Interviewer: The antibody Fv covers a largely helical surface of a bacterial PqqD family protein, where hydrophobic side chains lie among arginines, lysines and a few acidic residues.

The target is: MTDEPSFATVRPRRLLEWREEDGRCVLLRPRLGSSRLARWVAGLGGDPYYRIRLDEVGTLIWKACDGQTALADIVARMRKRFGDQVEPADRRLAQFVRKMVKGRMITVDHPEETGDRRQETGGAGGLRRL

The starting design is: VH: QVQLVQSGAEVKKPGASVKVSCKASGYDFIYSDINWVRQAPGQGLEWMGEIYNETDETYYDEKFQGRVTMTRDTSISTAYMELSRLRSDDTAVYYCARAFFNESNYLDYWGQGTTVTVSS VL: DIQMTQSPSFLSASVGDRVTITCRASQSISNYLAWYQQKPEKAPKRLIYKASTLASGVPSRFSGSGSGTEFTLTISSLQPEDFATYYCQQTFSDPYTFGQGTKLEIK

Folding the sequences together gives this model.
């Protein structure tokens, strides 16, 4: 049996805090680098986050990334909401997932990992509001 | 079954270029990124760069920036790596390896390798 | 760039031994680490990804652990076919660097 993932089994889960503004999600990515750099930016009144604004399609996908919804079901939601304008929806979704996984904004780990402590707090987990 | 098949061995002189191909089969090519990794004789693995097959976006290790070009042809599910201005220390086995979209940071299938020998 | 340092560089052990190979990252990489096995004149084969997840078809005697900057690959009972060179790779940020390798010889 192959480990090839399929749209029926991959269930993406959000890893970032986010807000909704005017019907669109804005993802809050902490600025990378040392904690010293982050504190320095905040001390100057700067924004400690890179903000990533999603369009309508990206917003639907992001909200569906709850760790419980398979990609096949997300594609179905995309088609129901947006019709032919999102086709090829499966390729569009796969590209979104790839970029988000590479950016560490979502994970595609299997949902039933042993040790069900879902807060995933490594001591710094104040941003786990998904 | 996922398979990556690379082009055959090459012998080149210093200053020349080489272009290695990597043909994918057994899956939909656009759902992956192709990474290129080389290994000099008796040495370890060295990541060179990657190409996103859907968009053709590329990311290179700075060491190869300006000498490497990664491309792909989605109609034949094939990725390419071209290395120019070859030097003797570019002698190595060159591998292509797949990062699939849900495991895009981990190289799950590798080509058989292409030996490139650069000698005068 | 994130540097990956493996230890030991060379290891000789007997069939049945427990073997541990370590990999240290120059900065935290969370759990974005993979382990590969490479036999002579062959392409590498993925053993472990996400620091501790065993790849399909890989014997259960292989295990991975660690997060942050320190990682280990363990072979619980060494077999003759485990003669190979082992590499870690960080997948946290590009360039996705490898450790220098650990050559494991079976006595």
């Amino acid at each position: 049996m192959t480990d090839e993932p399929s749209f029926a089994t991959v269930r993406p889960r959000r890893l970032l805090e986010w807000r909704e503004e005017d019907g669109r999600c804005v993802l809050l990515r902490p600025r990378l680098g040392s904690s010293r750099l982050a504190r320095w930016v905040a001390g100057l009144g700067g924004d400690p986050y890179y903000r990533i604004r999603l369009d309508e399609v990206g917003t639907l996908i992001w909200k569906a990334c709850d760790g419980q919804t398979a990609l096949a079901d997300i594609v179905a939601r995309m088609r129901k909401r947006f019709g032919d304008q999102v086709e090829p929806a499966d390729r569009r979704l796969a590209q979104f997932v790839r970029k988000m996984v590479k950016g560490r904004m979502i994970t595609v780990d299997h949902p039933e990992e042993t040790g069900d402590r879902r807060q995933e707090t490594g001591g710094a987990g104040g941003l786990r509001r998904l | 079954q996922v398979q990556l098949v690379q082009s055959g061995a090459e012998v080149k002189k210093p200053g020349a270029s080489v272009k290695v191909s990597c043909k994918a089969s057994g899956y939909d090519f656009i759902y992956s990124d192709i990474n290129w990794v080389r290994q000099a004789p008796g040495q370890g693995l060295e990541w060179m760069g990657e190409i996103y097959n859907e968009t053709d976006e590329t990311y290179y290790d700075e060491k190869f920036q300006g000498r490497v070009t990664m491309t792909r042809d989605t109609s034949i599910s094939t990725a390419y790596m071209e290395l120019s201005r070859l030097r003797s220390d570019d002698t190595a086995v060159y591998y292509c390896a797949r990062a699939f979209f849900n495991e895009s940071n981990y190289l799950d299938y590798w080509g058989q390798g292409t030996t490139v020998t650069v000698s005068s | 760039d994130i540097q990956m340092t493996q230890s030991p560089s060379f290891l000789s052990a007997s069939v049945g031994d427990r073997v541990t190979i370590t990999c240290r990252a120059s900065q935290s990489i969370s759990n974005y680490l993979a382990w590969y096995q490479q036999k002579p004149e062959k392409a590498p084969k993925r053993l472990i990804y996400k620091a501790s997840t065993l790849a399909s078809g890989v014997p259960s005697r292989f295990s991975g652990s660690g997060s942050g900057t320190e990682f280990t690959l363990t072979i619980s009972s060494l077999q003759p076919e485990d003669f190979a060179t082992y590499y870690c790779q960080q997948t946290f940020s590009d360039p996705y660097t490898f450790g220098q390798g650990t050559k494991l010889e079976i006595k």

Numbering is sequential along each chain. How should I read your answers?

Designer: Every structure and binding outcome here is computed, and none is measured. Binder residues carry VH or VL, and the rest belong to the target. Each round compares a mutation with the parent, the best design so far.

Interviewer: What's the likely effect of VH T55N?

Designer: Likely a loss in binding. In CDR-H2, the threonine rests against Q95. Asparagine is more polar and lacks its methyl group, which may spoil that fit, but the variant has no reliable pose to inspect.

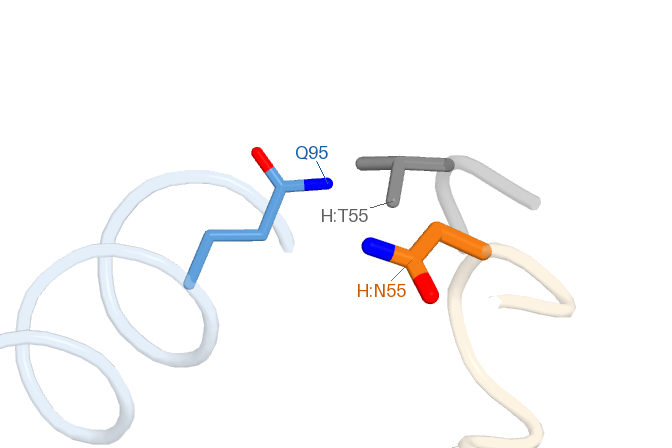
VH T55N beside Q95, with the old side chain gray, the new one orange and the target's residues blue. In every panel, a dashed line is a polar contact in that particular model; the text counts only contacts that most of the models share.

Interviewer: Tell me if VH E57D compromises binding.

Designer: Yes, predicted binding is compromised. This CDR-H2 glutamate forms a salt bridge with K99. Aspartate keeps the charge but is one carbon shorter, so reach may matter, although the variant's placement is uncertain.

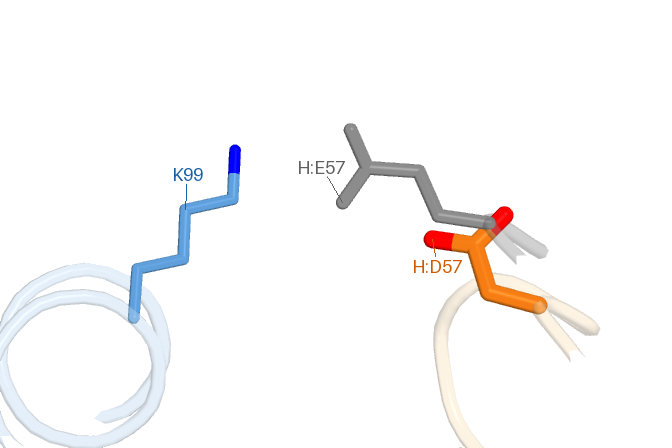
VH E57D with target K99.

Interviewer: If we make VH F100W, do we lose affinity?

Designer: No, we gain a great deal of predicted affinity, and this becomes the parent. Both rings lie against E4 from CDR-H3, but tryptophan, with its ring NH, adds a hydrogen bond to S6. The pose also shifts, bringing VH E50, VH Y52 and VH Y59 to R36 while breaking the salt bridge from VH R98 to E4. The new hydrogen bond may therefore be only part of the reason.

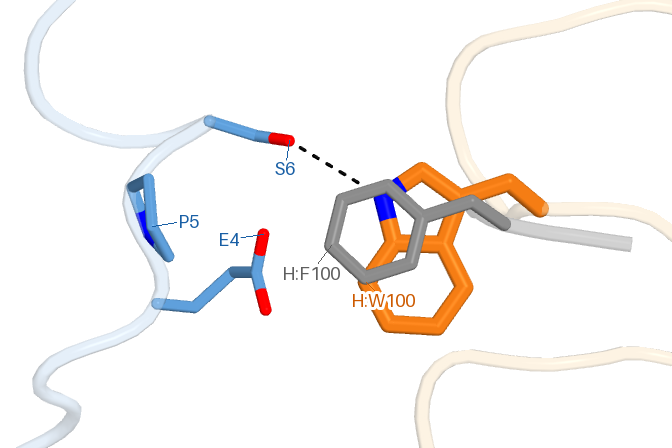
VH F100W with target E4, P5 and S6.

Interviewer: Is VH D33N deleterious to binding of the target?

Designer: Yes, it is predicted to be highly deleterious. The CDR-H1 aspartate forms salt bridges with R98 and K102, whereas the asparagine variant finds no dependable pose. The side chains are similar in size, which points to the lost charge.

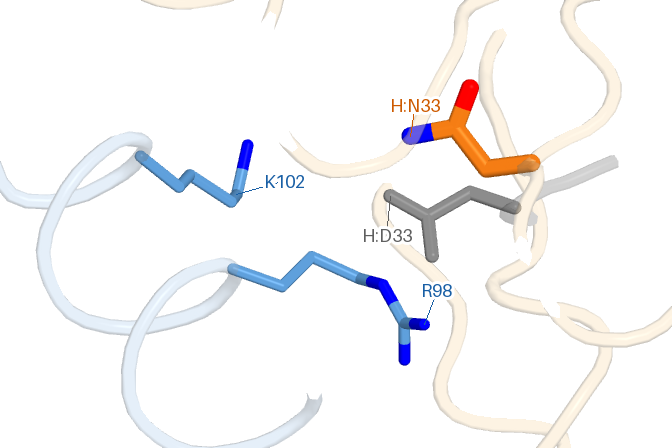
VH D33N with target R98 and K102.

Interviewer: What happens to binding in the VH F101W variant?

Designer: It likely goes down. This CDR-H3 phenylalanine sits in a hydrophobic patch of F7, L71, A94 and V97, also touching S6 and R98. Tryptophan keeps the patch but loses S6 and R98, and the binder shifts, giving up its R36 contacts while making others. The larger ring probably fits less comfortably.

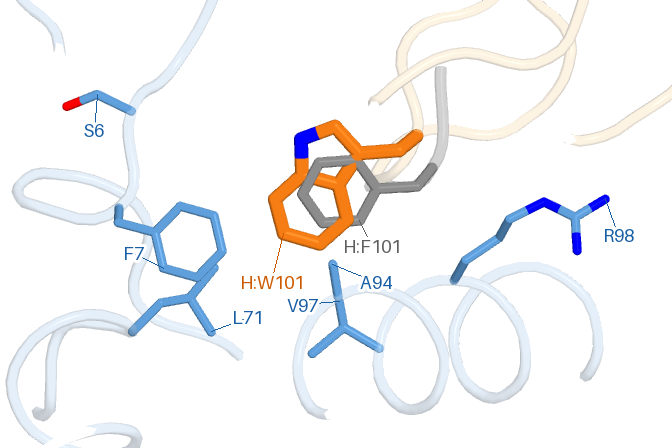
VH F101W with target S6, F7, L71, A94, V97 and R98.

Interviewer: What's the likely effect of VH Y31M?

Designer: Likely a large loss in binding. The CDR-H1 tyrosine lies against F7 and A94 and hydrogen-bonds to D90. No trustworthy pose emerges with methionine, perhaps because it supplies neither the flat ring nor the hydroxyl.

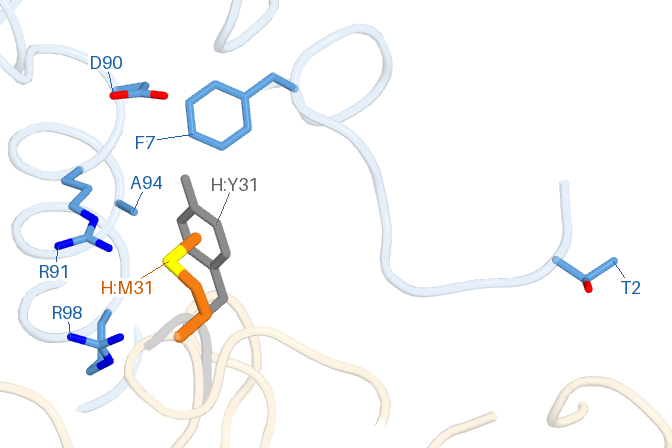
VH Y31M with target residues including F7, D90 and A94.

Interviewer: Tell me if VH Y31T compromises binding.

Designer: Yes, predicted binding is severely compromised, and the pose is again unresolved. Threonine has a hydroxyl, but is probably too short to reach D90 while covering F7 and A94 as tyrosine does.

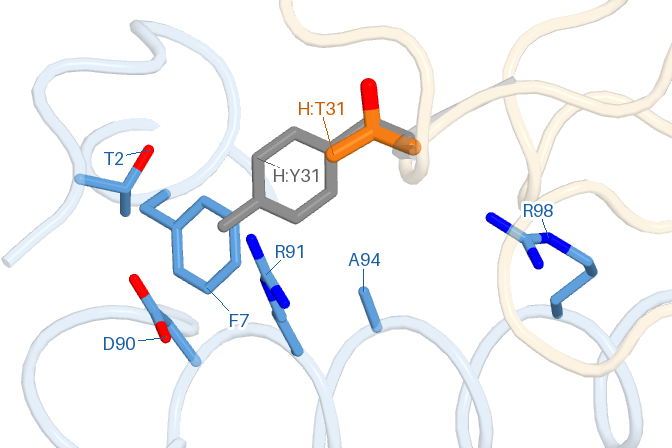
VH Y31T laid onto the parent's pose, near target F7, D90 and A94.

Interviewer: If we make VH S104P, do we lose affinity?

Designer: No, we are predicted to gain it, and the mutation joins VH F100W in the parent. Serine only grazes V101, while proline settles against V101 and K102. Its ring offers nonpolar surface and may also stiffen CDR-H3. As the pose adjusts, VH Y52 moves its hydrogen bond from R36 to K102.

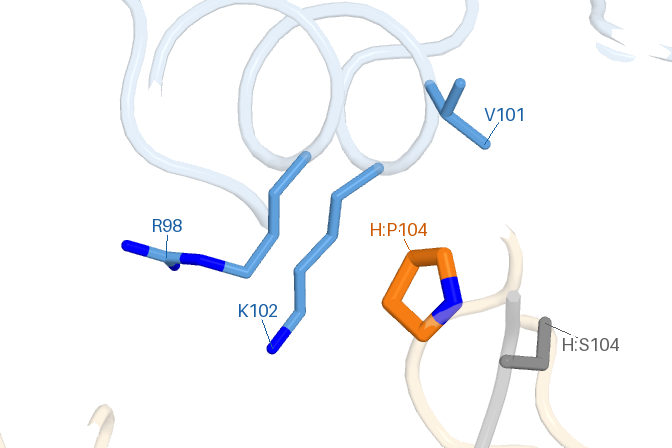
VH S104P with target R98, V101 and K102.

Interviewer: Is VH F101I deleterious to binding?

Designer: Yes, strongly so in the prediction, with no convincing pose. Isoleucine is hydrophobic, but its short, branched shape probably cannot span F7, L71, A94 and V97 as the phenyl ring does.

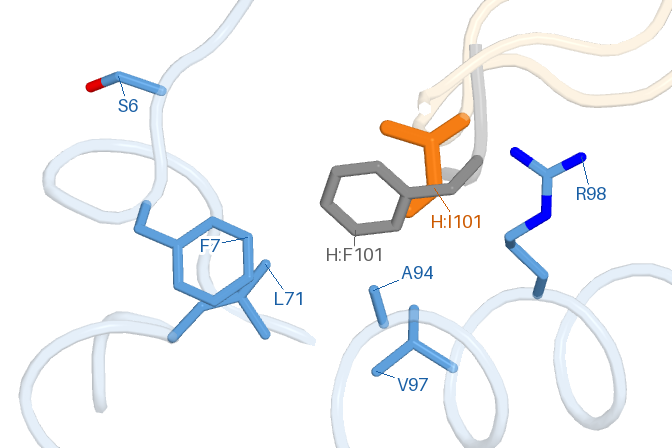
VH F101I with target residues including F7, L71, A94 and V97.

Interviewer: What happens to binding in the VL Y32D variant?

Designer: It likely goes down. The CDR-L1 tyrosine lies against R104, and aspartate replaces that packing with a salt bridge in a shifted pose. Pairing charges sounds attractive, but it costs both groups some hydration, and may not repay the loss of a broad ring against the arginine.

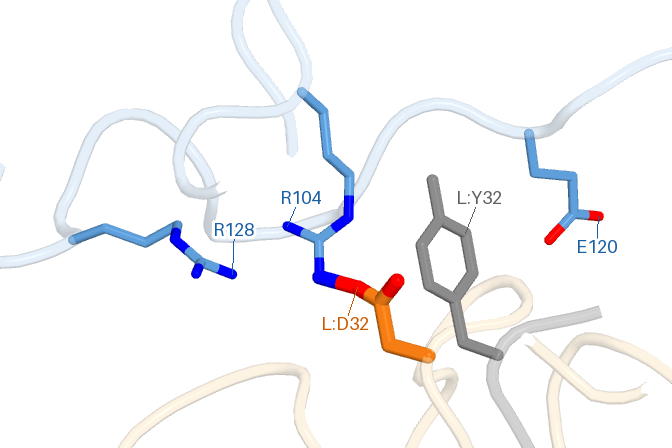
VL Y32D with target R104, E120 and R128.

Interviewer: What's the likely effect of VL F92Y?

Designer: Likely no real change, so the parent stays. The pose moves, but either CDR-L3 residue leans on R104 and hydrogen-bonds to it through the backbone. The added hydroxyl appears to contribute little.

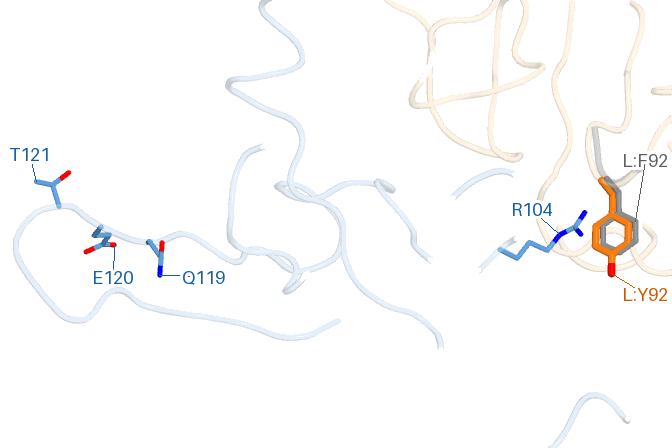
VL F92Y with target R104, Q119, E120 and T121.

Interviewer: Tell me if VL S30R compromises binding.

Designer: No, predicted binding is intact, though about level, so the mutation isn't kept. The CDR-L1 serine just brushes Q119, while arginine comes near the similarly charged R104. Water may screen the repulsion there.

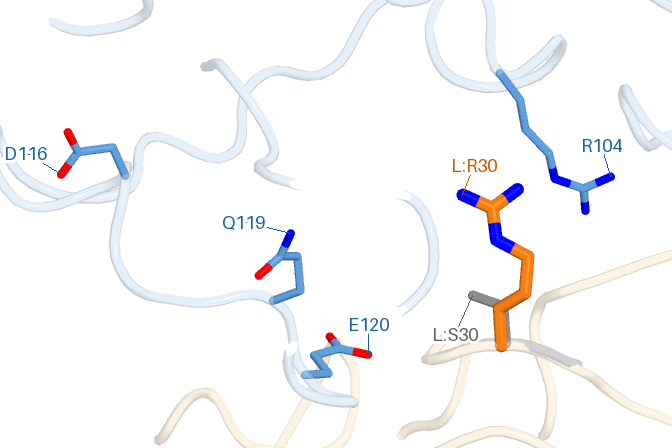
VL S30R with target R104, D116, Q119 and E120.

Interviewer: If we make VH F101L, do we lose affinity?

Designer: Yes, predicted affinity falls sharply, and the variant cannot be placed reliably. Leucine, isoleucine and tryptophan all trail phenylalanine, suggesting that the patch around F7 and L71 prefers an aromatic ring of a particular size.

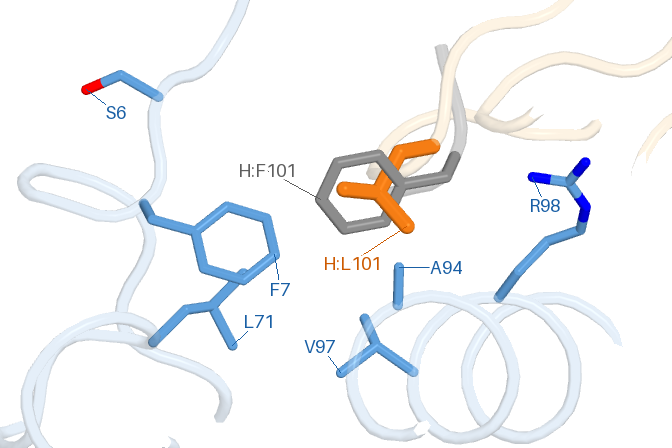
VH F101L with target residues including F7, L71, A94 and V97.

Interviewer: Is VL N31H deleterious to binding?

Designer: No, it is predicted to be neutral, and the parent stands. This CDR-L1 asparagine has no consistent target contact, and histidine only skims D109, so there seems little to gain or lose.

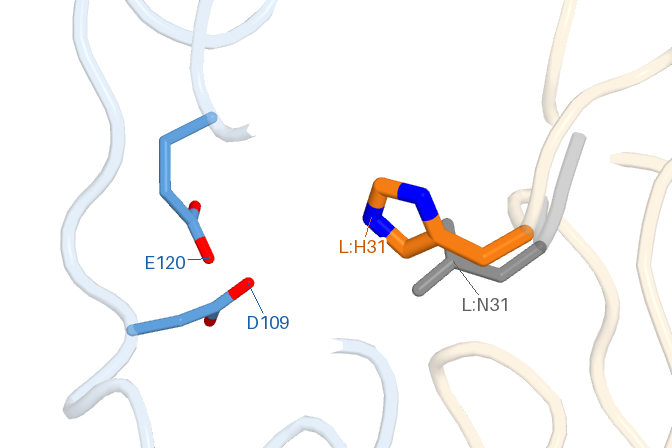
VL N31H with target D109 and E120.

Interviewer: What happens to binding in the VL F92N variant?

Designer: It likely stays put, and phenylalanine remains. Asparagine gives up the packing against R104 but preserves the backbone hydrogen bond. Together with the tyrosine variant, that suggests the side chain matters little here.

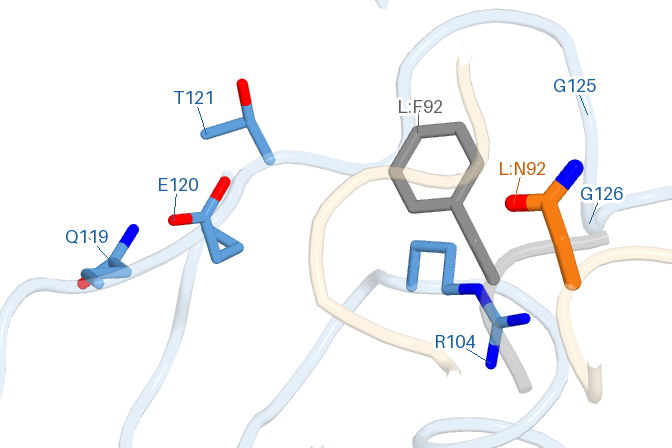
VL F92N with target residues including R104, Q119 and E120.

Interviewer: What's the likely effect of VH I30R?

Designer: Likely a gain in binding, and it enters the parent. Like isoleucine, the CDR-H1 arginine lies against R91, but it brings like charges together, so the local contact doesn't explain the gain. The shifted pose may: VH E54 forms a salt bridge with R91, VH D33 packs against R98, and VH Y52 meets Q95 while releasing K102.

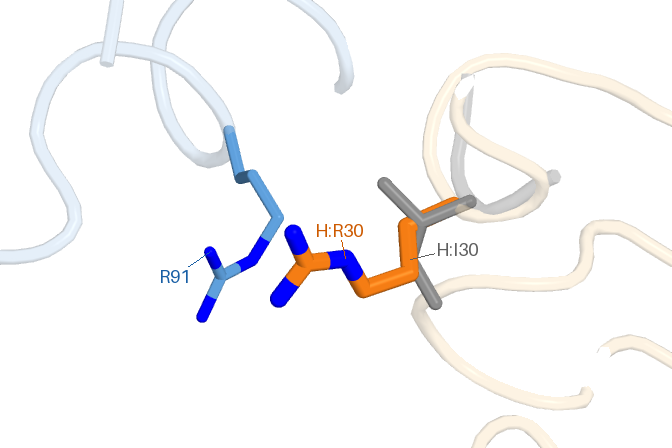
VH I30R with target R91.

Interviewer: Which design comes out best overall?

Designer: The one carrying VH I30R/F100W/S104P, predicted to bind far better than the start, with a confidently modelled interface.

Its sequence is: VH: QVQLVQSGAEVKKPGASVKVSCKASGYDFRYSDINWVRQAPGQGLEWMGEIYNETDETYYDEKFQGRVTMTRDTSISTAYMELSRLRSDDTAVYYCARAWFNEPNYLDYWGQGTTVTVSS VL: DIQMTQSPSFLSASVGDRVTITCRASQSISNYLAWYQQKPEKAPKRLIYKASTLASGVPSRFSGSGSGTEFTLTISSLQPEDFATYYCQQTFSDPYTFGQGTKLEIK

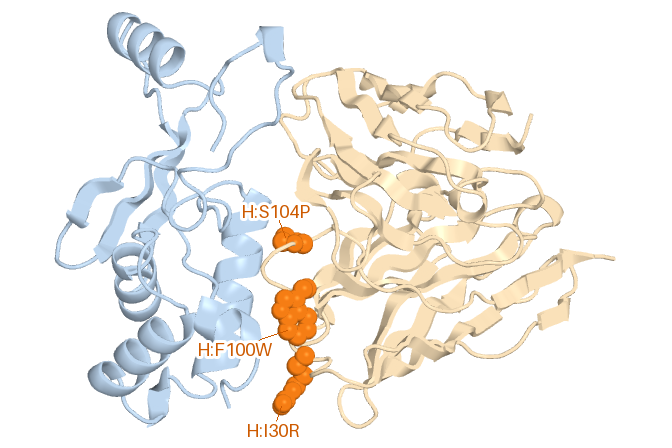
The whole final complex, with the target pale blue, the binder pale orange and the side chains of VH I30R/F100W/S104P as orange spheres.

Interviewer: What does this target want from a binder?

Designer: The predictions favor well-fitted rings in CDR-H3: VH F101 in the patch of F7, L71, A94 and V97, VH W100 against E4 and bonded to S6, and VH P104 against V101 and K102. They also favor tyrosines at VH 31, reaching D90, and VL 32, covering R104.

For the helix bearing R91 and R98, they prefer a negative charge at VH 33, glutamate's length at VH 57 and threonine at VH 55 beside Q95. Arginine at VH 30 is favored too, possibly indirectly. VL 30, VL 31 and VL 92 tolerate the substitutions tried.

What they advise against is resizing VH F101, neutralizing VH D33, or giving up either tyrosine ring, even when the trade at VL 32 offers a salt bridge.